Designing a minibinder for a DnaA N-terminal domain

How does a small helical protein grip a surface where greasy side chains lie among polar and charged ones? Covering aromatic and aliphatic groups releases ordered water, but any polar group buried along the way needs a new partner. That is the problem posed by this site on a DnaA N-terminal domain-containing protein from Thalassospira. Every structure and binding outcome here comes from computation, with no experiment behind it.

The target sequence: MKQSTATGSIKAKDSRLTAVQSRIGSFLYATWIMPLKVRLENDTLVIAAPSAMHADAARNRFGNQLKDTFKAAELRVYVDRSE

The 90-residue starting binder: PSKEEMEDAAKDFYEKYKTSEERLKVLSKLVTKEEAKEFKEWFKIKDKIMENDEESEENKRKLKILMEMEPKLDKSFEKALEEYREELLQ

Backbone model:
Amino acid sequence: MKQSTATGSIKAKDSRLTAVQSRIGSFLYATWIMPLKVRLENDTLVIAAPSAMHADAARNRFGNQLKDTFKAAELRVYVDRSE
Amino acid sequence: PSKEEMEDAAKDFYEKYKTSEERLKVLSKLVTKEEAKEFKEWFKIKDKIMENDEESEENKRKLKILMEMEPKLDKSFEKALEEYREELLQ
């Protein structure tokens, strides 16, 4: 059983991310969500996206669903092209 | 298959095959000819956006085309992924 979730960091096998996959489908999830690095800082869901295209999708296509799933009040997305 | 099993299969597929060409080659074996043509078009458009990765009006128009194609492709991908996963277990 997965025991720990680091504060501010969300693991790839987080049940909330799995729920997103169930709602949007495996193709959309693998394309747009899986490459994101997601963390929750207080009430803000912070997302590092690997490209401007991924950042746009996170902000504009999936933002409300991501906030709702993680119970976040706000969403902050930035581009981070590094690993 | 469970939601987690499908997630693991999708992760395996994307980690093993990195380029649009590689992914299309495998998908073409797992989907119909018509479905493969749809994936090819989607990858072509996505690759053009990635050639100049910015939030331009041109890229927004291309993204809209991708979005319109995606619901049908998602159903096709789900079926392909089930076959892919079964081949991994063999």

The binder's helix 1 lies along target residues T18, Q21, S22, Y29, A30 and M34. Its helices 3 and 4 flank the target's F27 and M53, and the loop between them reaches the target's A52 and R81. Each mutant carries one or two swaps in the binder and is compared with the running best, initially this starting design.

W42Y on the binder: predicted binding is up against the running best. The helix 3 tryptophan rests on the target's F27 and T31, and tyrosine keeps both contacts. The smaller ring may fit more comfortably, though the contacts do not explain the gain. W42Y is carried forward.

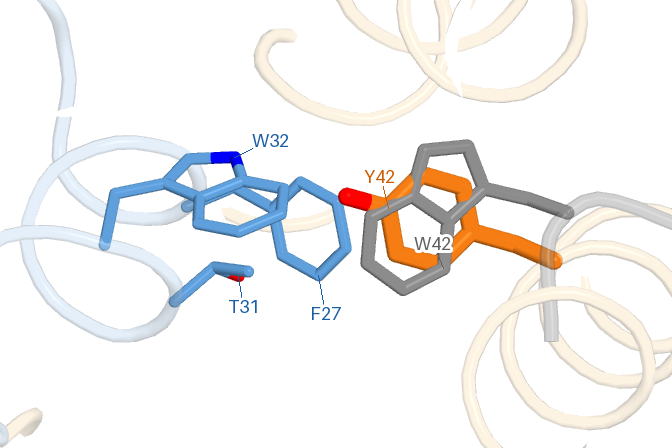
Binder swap W42Y beside target F27, T31 and W32, with the old side chain gray, the new one orange and target residues blue. Here and below, any dashes link polar atoms that lie close in one sampled model; only those that persist from model to model count as bonds in the text.

For Y14F with Y42F, the model expects binding to hold. Both swaps remove a ring hydroxyl. In helix 1, position 14 extends its reach from the target's A30 to F27 and M34 as well, while position 42 stays on target F27 and T31. Neither hydroxyl seems essential, and the running best is unchanged.

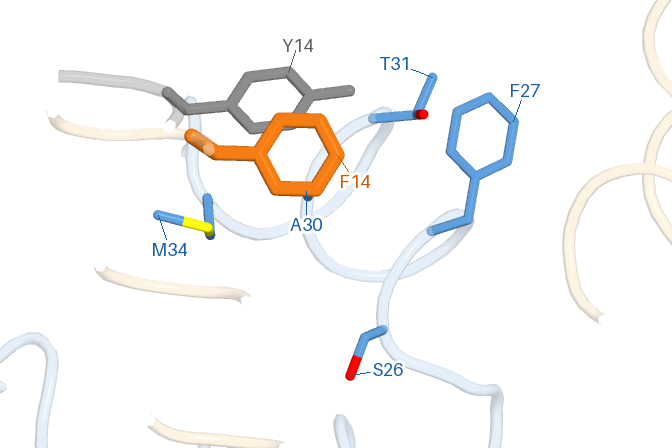
Binder swap Y14F with target S26, F27, A30, T31 and M34.

For the K3M and I49E mutant, predicted affinity relative to the running best falls. Methionine near the start of helix 1 touches the target's S22, as lysine did. Glutamate in helix 3 still meets the target's M53, but brings a charge to a nonpolar contact. That is a plausible cost, although the two swaps cannot be separated. Both are dropped.

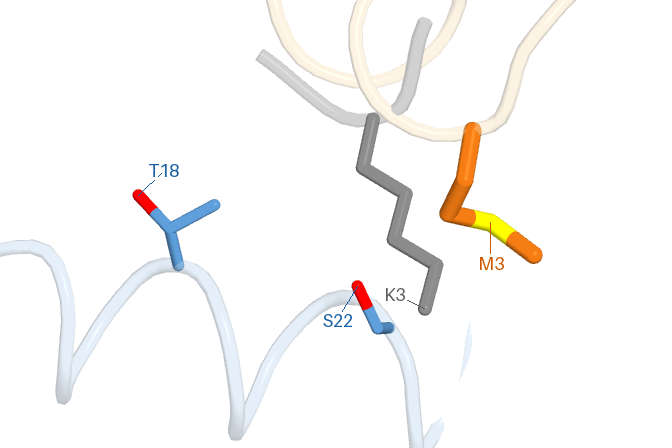
Binder swap K3M with target T18 and S22.

Versus the running best, D53V is predicted to be the weaker binder. This loop aspartate sits against the target's S51 and A52, hydrogen-bonds to the backbone of target A52 and M53, and forms a salt bridge with target R81. Valine merely leans on that arginine. With only one swap involved, the lost polar network is the likely cause, and the aspartate stays.

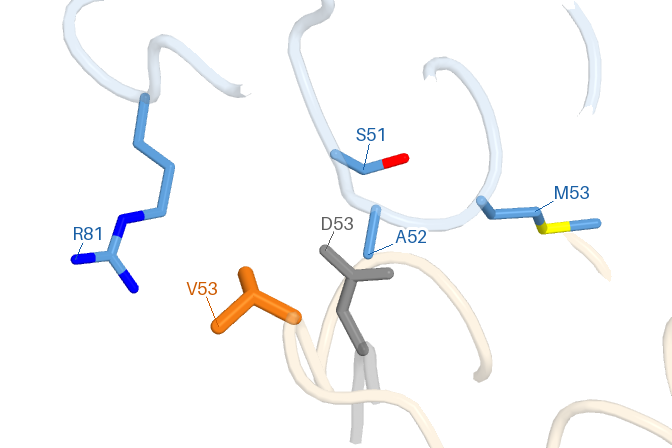
Binder swap D53V with target S51, A52, M53 and R81.

Judged against the running best, the modelled hold of K3E with D74T is firmer. Glutamate at position 3 adds a hydrogen bond to the target's S22. In helix 4, threonine gives up the aspartate's hydrogen bonds to the backbone of target S26 and F27, and only grazes target I24, F27 and L28. Burying a carboxylate there may have cost more than those bonds repaid, or the new bond to the serine may account for the gain. Both swaps are carried forward.

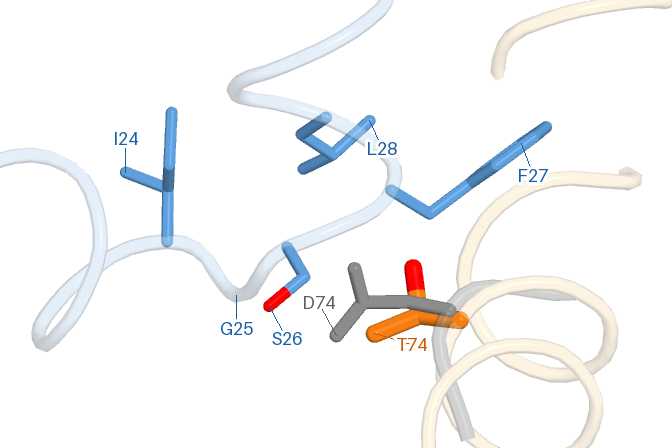
Binder swap D74T with target I24, G25, S26, F27 and L28.

D8L and F77H on the binder: computed binding is flat against the running best. Leucine in helix 1 loses the aspartate's salt bridge to the target's K13 and finds no lasting partner. Histidine in helix 4 keeps the phenylalanine's contact with target F27 but leaves S26. The salt bridge looks dispensable, perhaps because water competes well for exposed charges. Neither swap is kept.

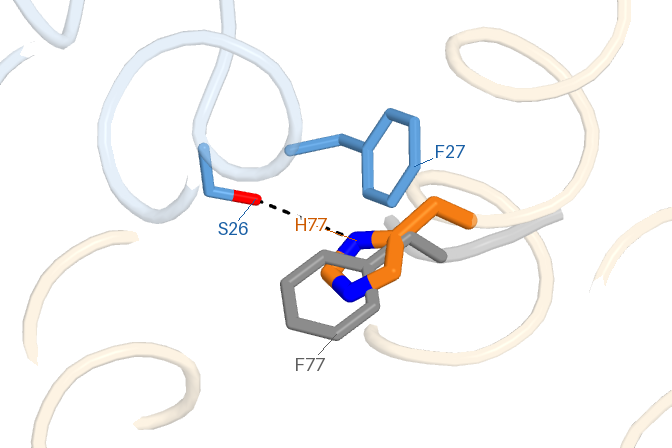
Binder swap F77H with target S26 and F27.

For Y14I with E78R, the model expects binding to stay where it is. Isoleucine still covers the target's A30 but no longer reaches M34. Arginine in helix 4 abandons the glutamate's hydrogen bonds to target S26 and makes no regular contact. These losses appear tolerable, and the running best stands.

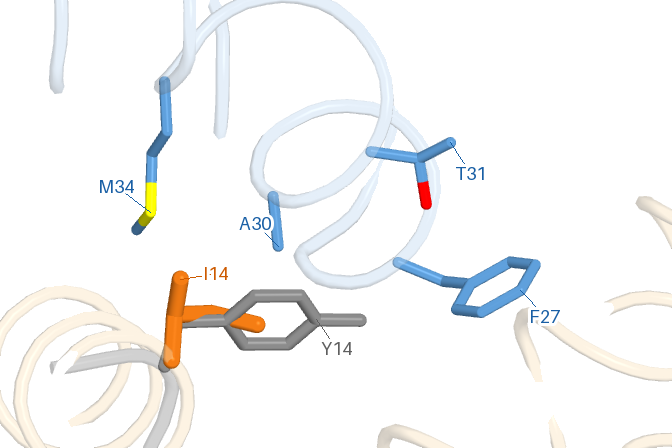
Binder swap Y14I with target F27, A30, T31 and M34.

For the E70D and F77M mutant, predicted affinity drops. In helix 4, the binder's E70 lies on the target's L28, hydrogen-bonds to W32 and pairs with R61. Aspartate, one methylene shorter, retains the leucine contact and the salt bridge but loses the bond to the tryptophan. Methionine at 77 keeps target F27 and loses S26, as histidine did in a mutant that held level. Suspicion therefore falls on position 70, without proof, and both swaps are discarded.

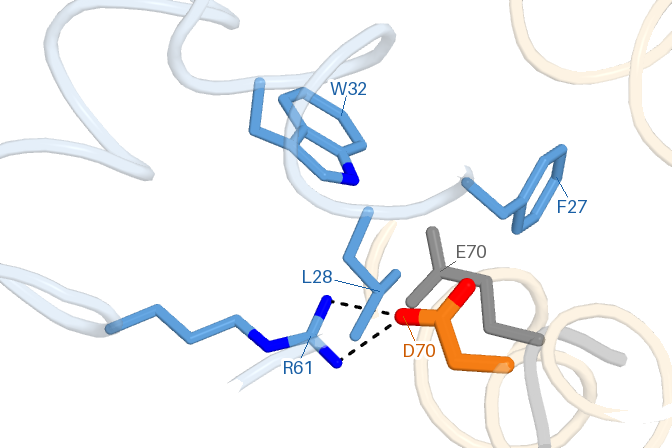
Binder swap E70D with target F27, L28, W32 and R61.

Versus the running best, E7T with D53W is probably the weaker binder. In helix 1, threonine trades the glutamate's hydrogen bond to the target's T18 for one to Q21. Tryptophan spreads over target A52, M53 and D56, but forfeits the loop's hydrogen bonds and its salt bridge to target R81. As with valine, nonpolar contact seems a poor substitute for the aspartate, though E7T may contribute. The pair is set aside.

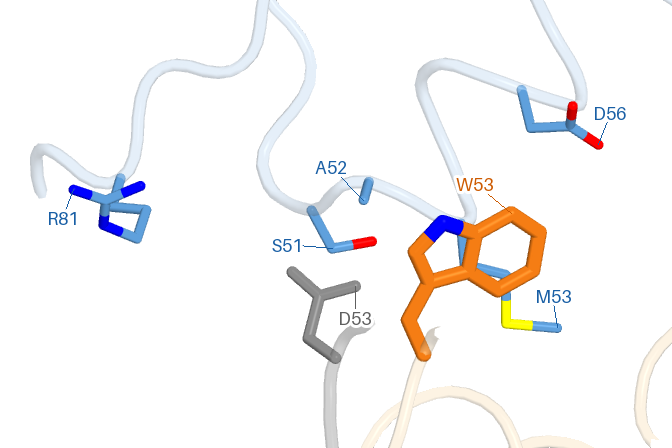
Binder swap D53W with target S51, A52, M53, D56 and R81.

Judged against the running best, the predicted hold of E7N is neither firmer nor looser. Asparagine lets go of the target's T18, stays against Q21 and hydrogen-bonds to S22, while its backbone bonds to target Q21. One set of polar contacts apparently replaces another, so position 7 does not seem to need its charge. The swap is not adopted.

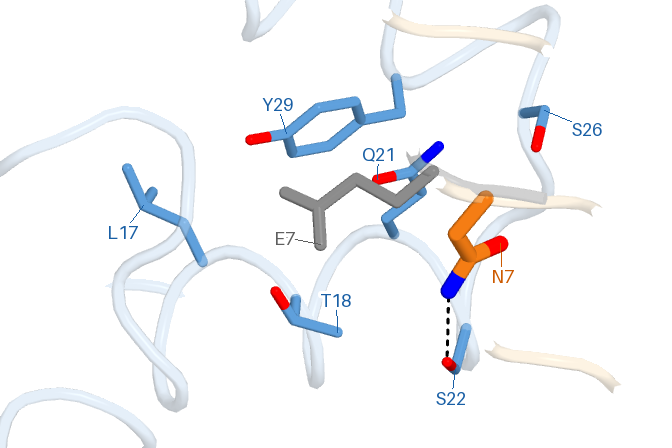
Binder swap E7N with target L17, T18, Q21, S22, S26 and Y29.

F43L on the binder: modelled binding is level with the running best. This helix 3 phenylalanine only brushes the target's F27, and leucine has no consistent target contact. There was probably little to lose, and the design stays as it is.

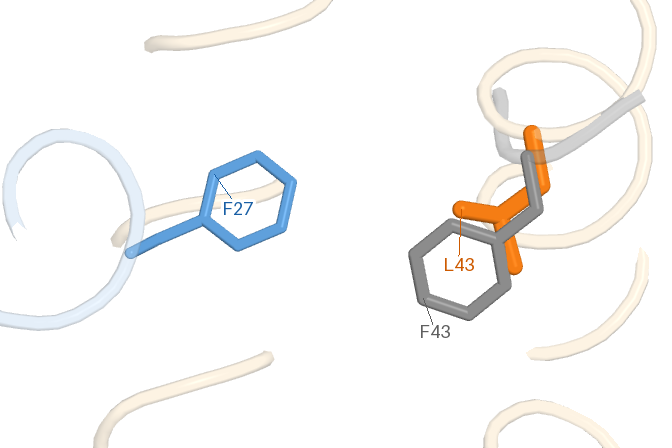
Binder swap F43L with target F27.

For K11H with E70Q, the model expects binding to fall sharply. Histidine in helix 1 settles on the target's M34, which lysine hardly reached. Glutamine has the length of glutamate but no charge, and although it touches target F27 and L28, it loses both the hydrogen bond to W32 and the salt bridge to R61. Other binder residues now meet that tryptophan, including Y42 through a hydrogen bond, evidently without making up the loss. The missing carboxylate is the likelier cause, though K11H is not cleared. Neither swap is retained.

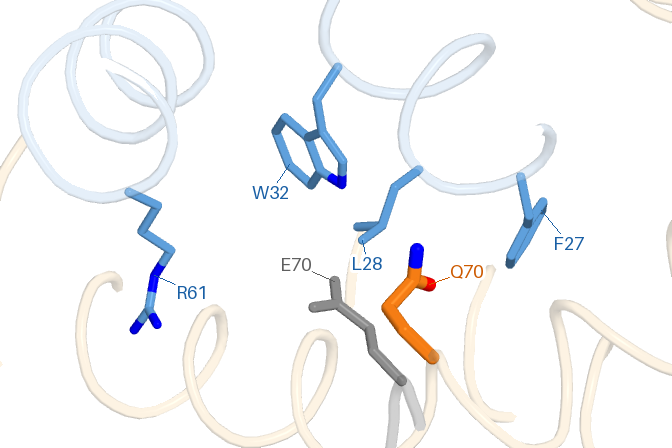
Binder swap E70Q with target F27, L28, W32 and R61.

For the F39M and E70D mutant, predicted affinity falls steeply. Methionine in helix 3 loses the phenylalanine's contact with the target's F27. Aspartate this time keeps only target L28, with no bond to W32 or R61. Losing aromatic packing and polar anchoring together could explain the size of the drop, but their shares are unknown. The running best is unchanged.

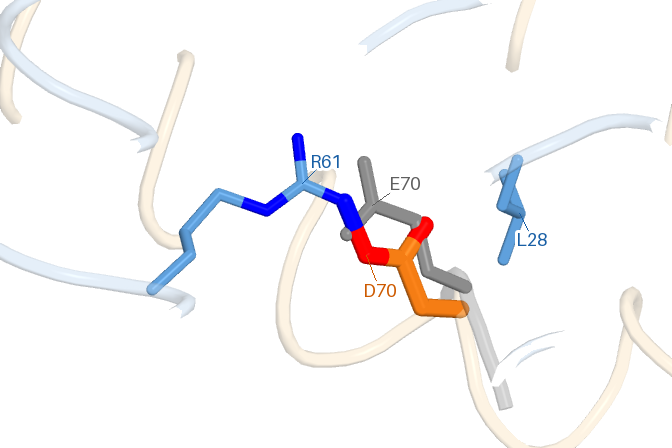
Binder swap E70D with target L28 and R61, the old binder laid onto the new pose.

Versus the running best, L63A with E78D is predicted to be an equally good binder. Alanine in helix 4 withdraws from the target's W32 and M53, while the binder's L66 moves against that tryptophan and may compensate. Aspartate at 78 scarcely reaches target S26, again suggesting that the hydrogen bonds there add little. Neither swap goes forward.

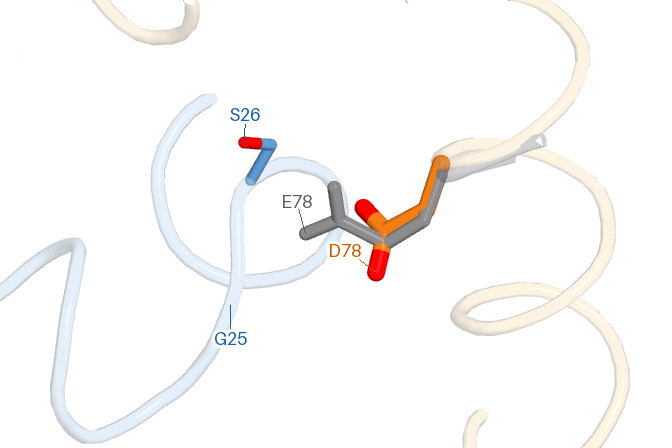
Binder swap E78D with target G25 and S26.

Judged against the running best, the computed hold of E7Y with A10L is firmer. Tyrosine gives up the hydrogen bond to the target's T18 and lies across L17, T18, Q21 and Y29. One helical turn along, alanine was only just in reach of target M34, whereas leucine nestles among Q21, S26, Y29, A30 and M34. The larger side chains probably bury surface that helix 1 had left poorly covered. The credit belongs to the pair, and both are carried forward.

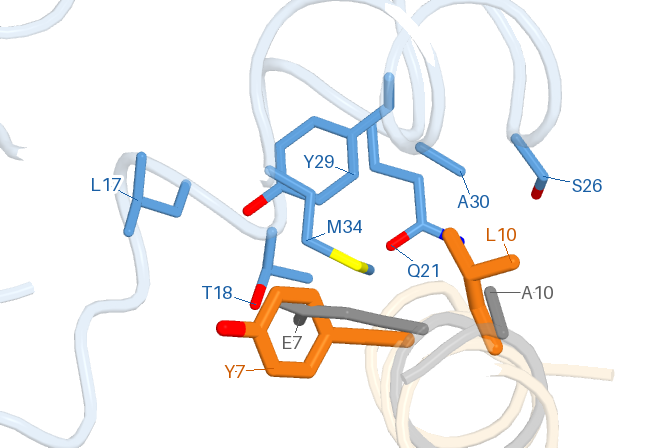
Binder swaps E7Y and A10L with target L17, T18, Q21, S26, Y29, A30 and M34.

M67E on the binder: predicted binding is flat against the running best. Like methionine, the helix 4 glutamate rests against the target's R61. Opposite charges might be expected to pair, but no salt bridge appears, which may be why nothing is gained. Methionine stays.

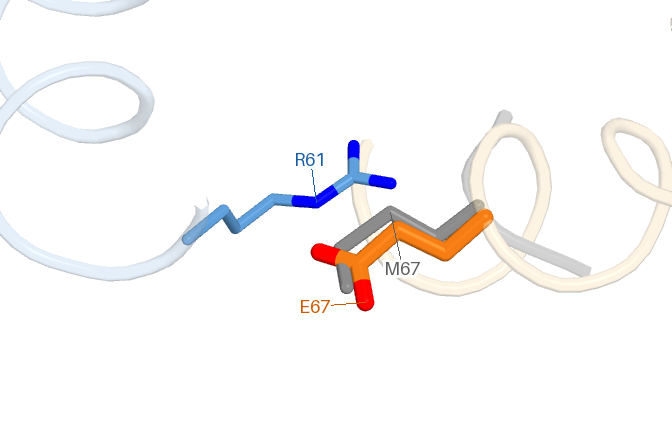
Binder swap M67E with target R61.

For F43L, now made in the design carrying Y7 and L10, the model expects binding to hold. Here the phenylalanine sits properly against the target's F27, and leucine again loses touch. Even this fuller contact seems expendable, perhaps because other binder rings surround the same residue. The swap is not kept.

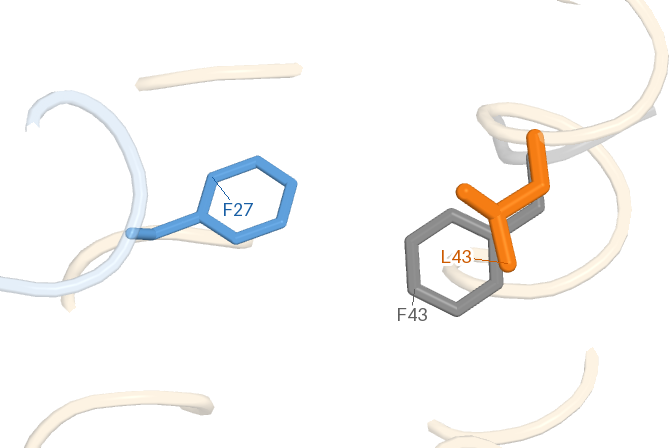
Binder swap F43L with target F27.

For the E78A mutant, predicted affinity stays level. Alanine removes the hydrogen bonds to the side chain and backbone of the target's S26. This lone swap agrees with the arginine and aspartate mutants in suggesting that those bonds are worth little. The running best stands.

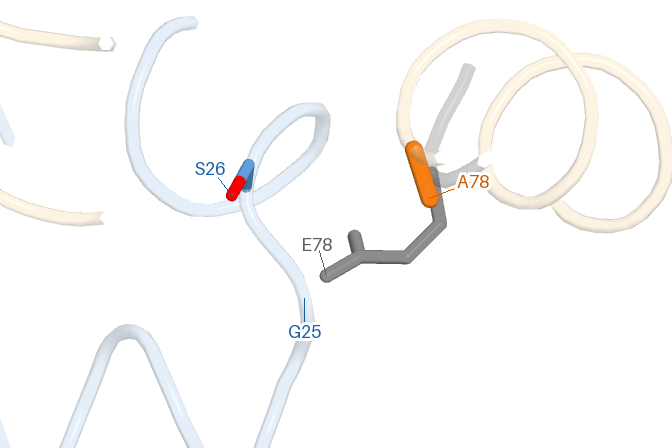
Binder swap E78A with target G25 and S26.

The overall best design carries K3E, E7Y, A10L, W42Y and D74T. It is predicted to bind far better than the starting design, and its interface is modelled with confidence.

Its sequence: PSEEEMYDALKDFYEKYKTSEERLKVLSKLVTKEEAKEFKEYFKIKDKIMENDEESEENKRKLKILMEMEPKLTKSFEKALEEYREELLQ

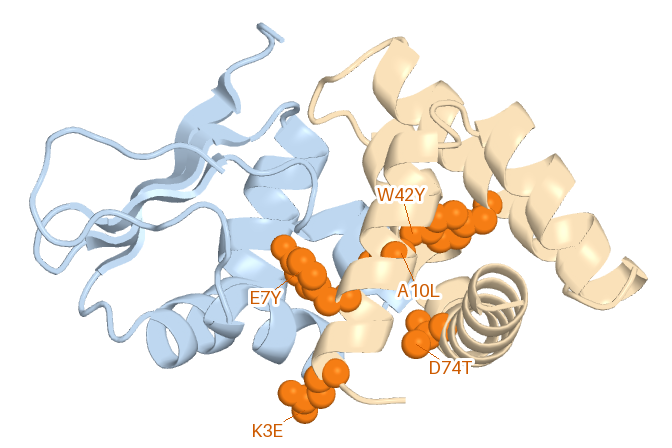
The final complex, with the target pale blue, the binder pale orange and the side chains that differ from the start shown as orange spheres.

The predictions favor a binder that combines broad nonpolar cover with well-placed carboxylates. On helix 1, they favor an aromatic residue at 7 together with leucine at 10, covering the target from L17 and Q21 to Y29 and M34. Around the target's F27, the best design has rings at binder positions 39, 42 and 77, with tyrosine preferred to tryptophan at 42, and it keeps nonpolar I49 against the target's M53. Glutamate at 3, facing target S22, and threonine at 74 are favored as a pair.

The carboxylates to preserve are the binder's D53, which meets the target's R81 and the backbone of A52, and the binder's E70, which links target W32 and R61. The predictions argue against a hydrophobic residue at 53 and against shortening or neutralizing 70, although that position was only changed alongside others. They also caution, less firmly, against a charge at 49 or losing the ring at 39. Binder positions 8, 14, 43, 63, 67 and 78 tolerate the substitutions tried, with no predicted gain from any of them.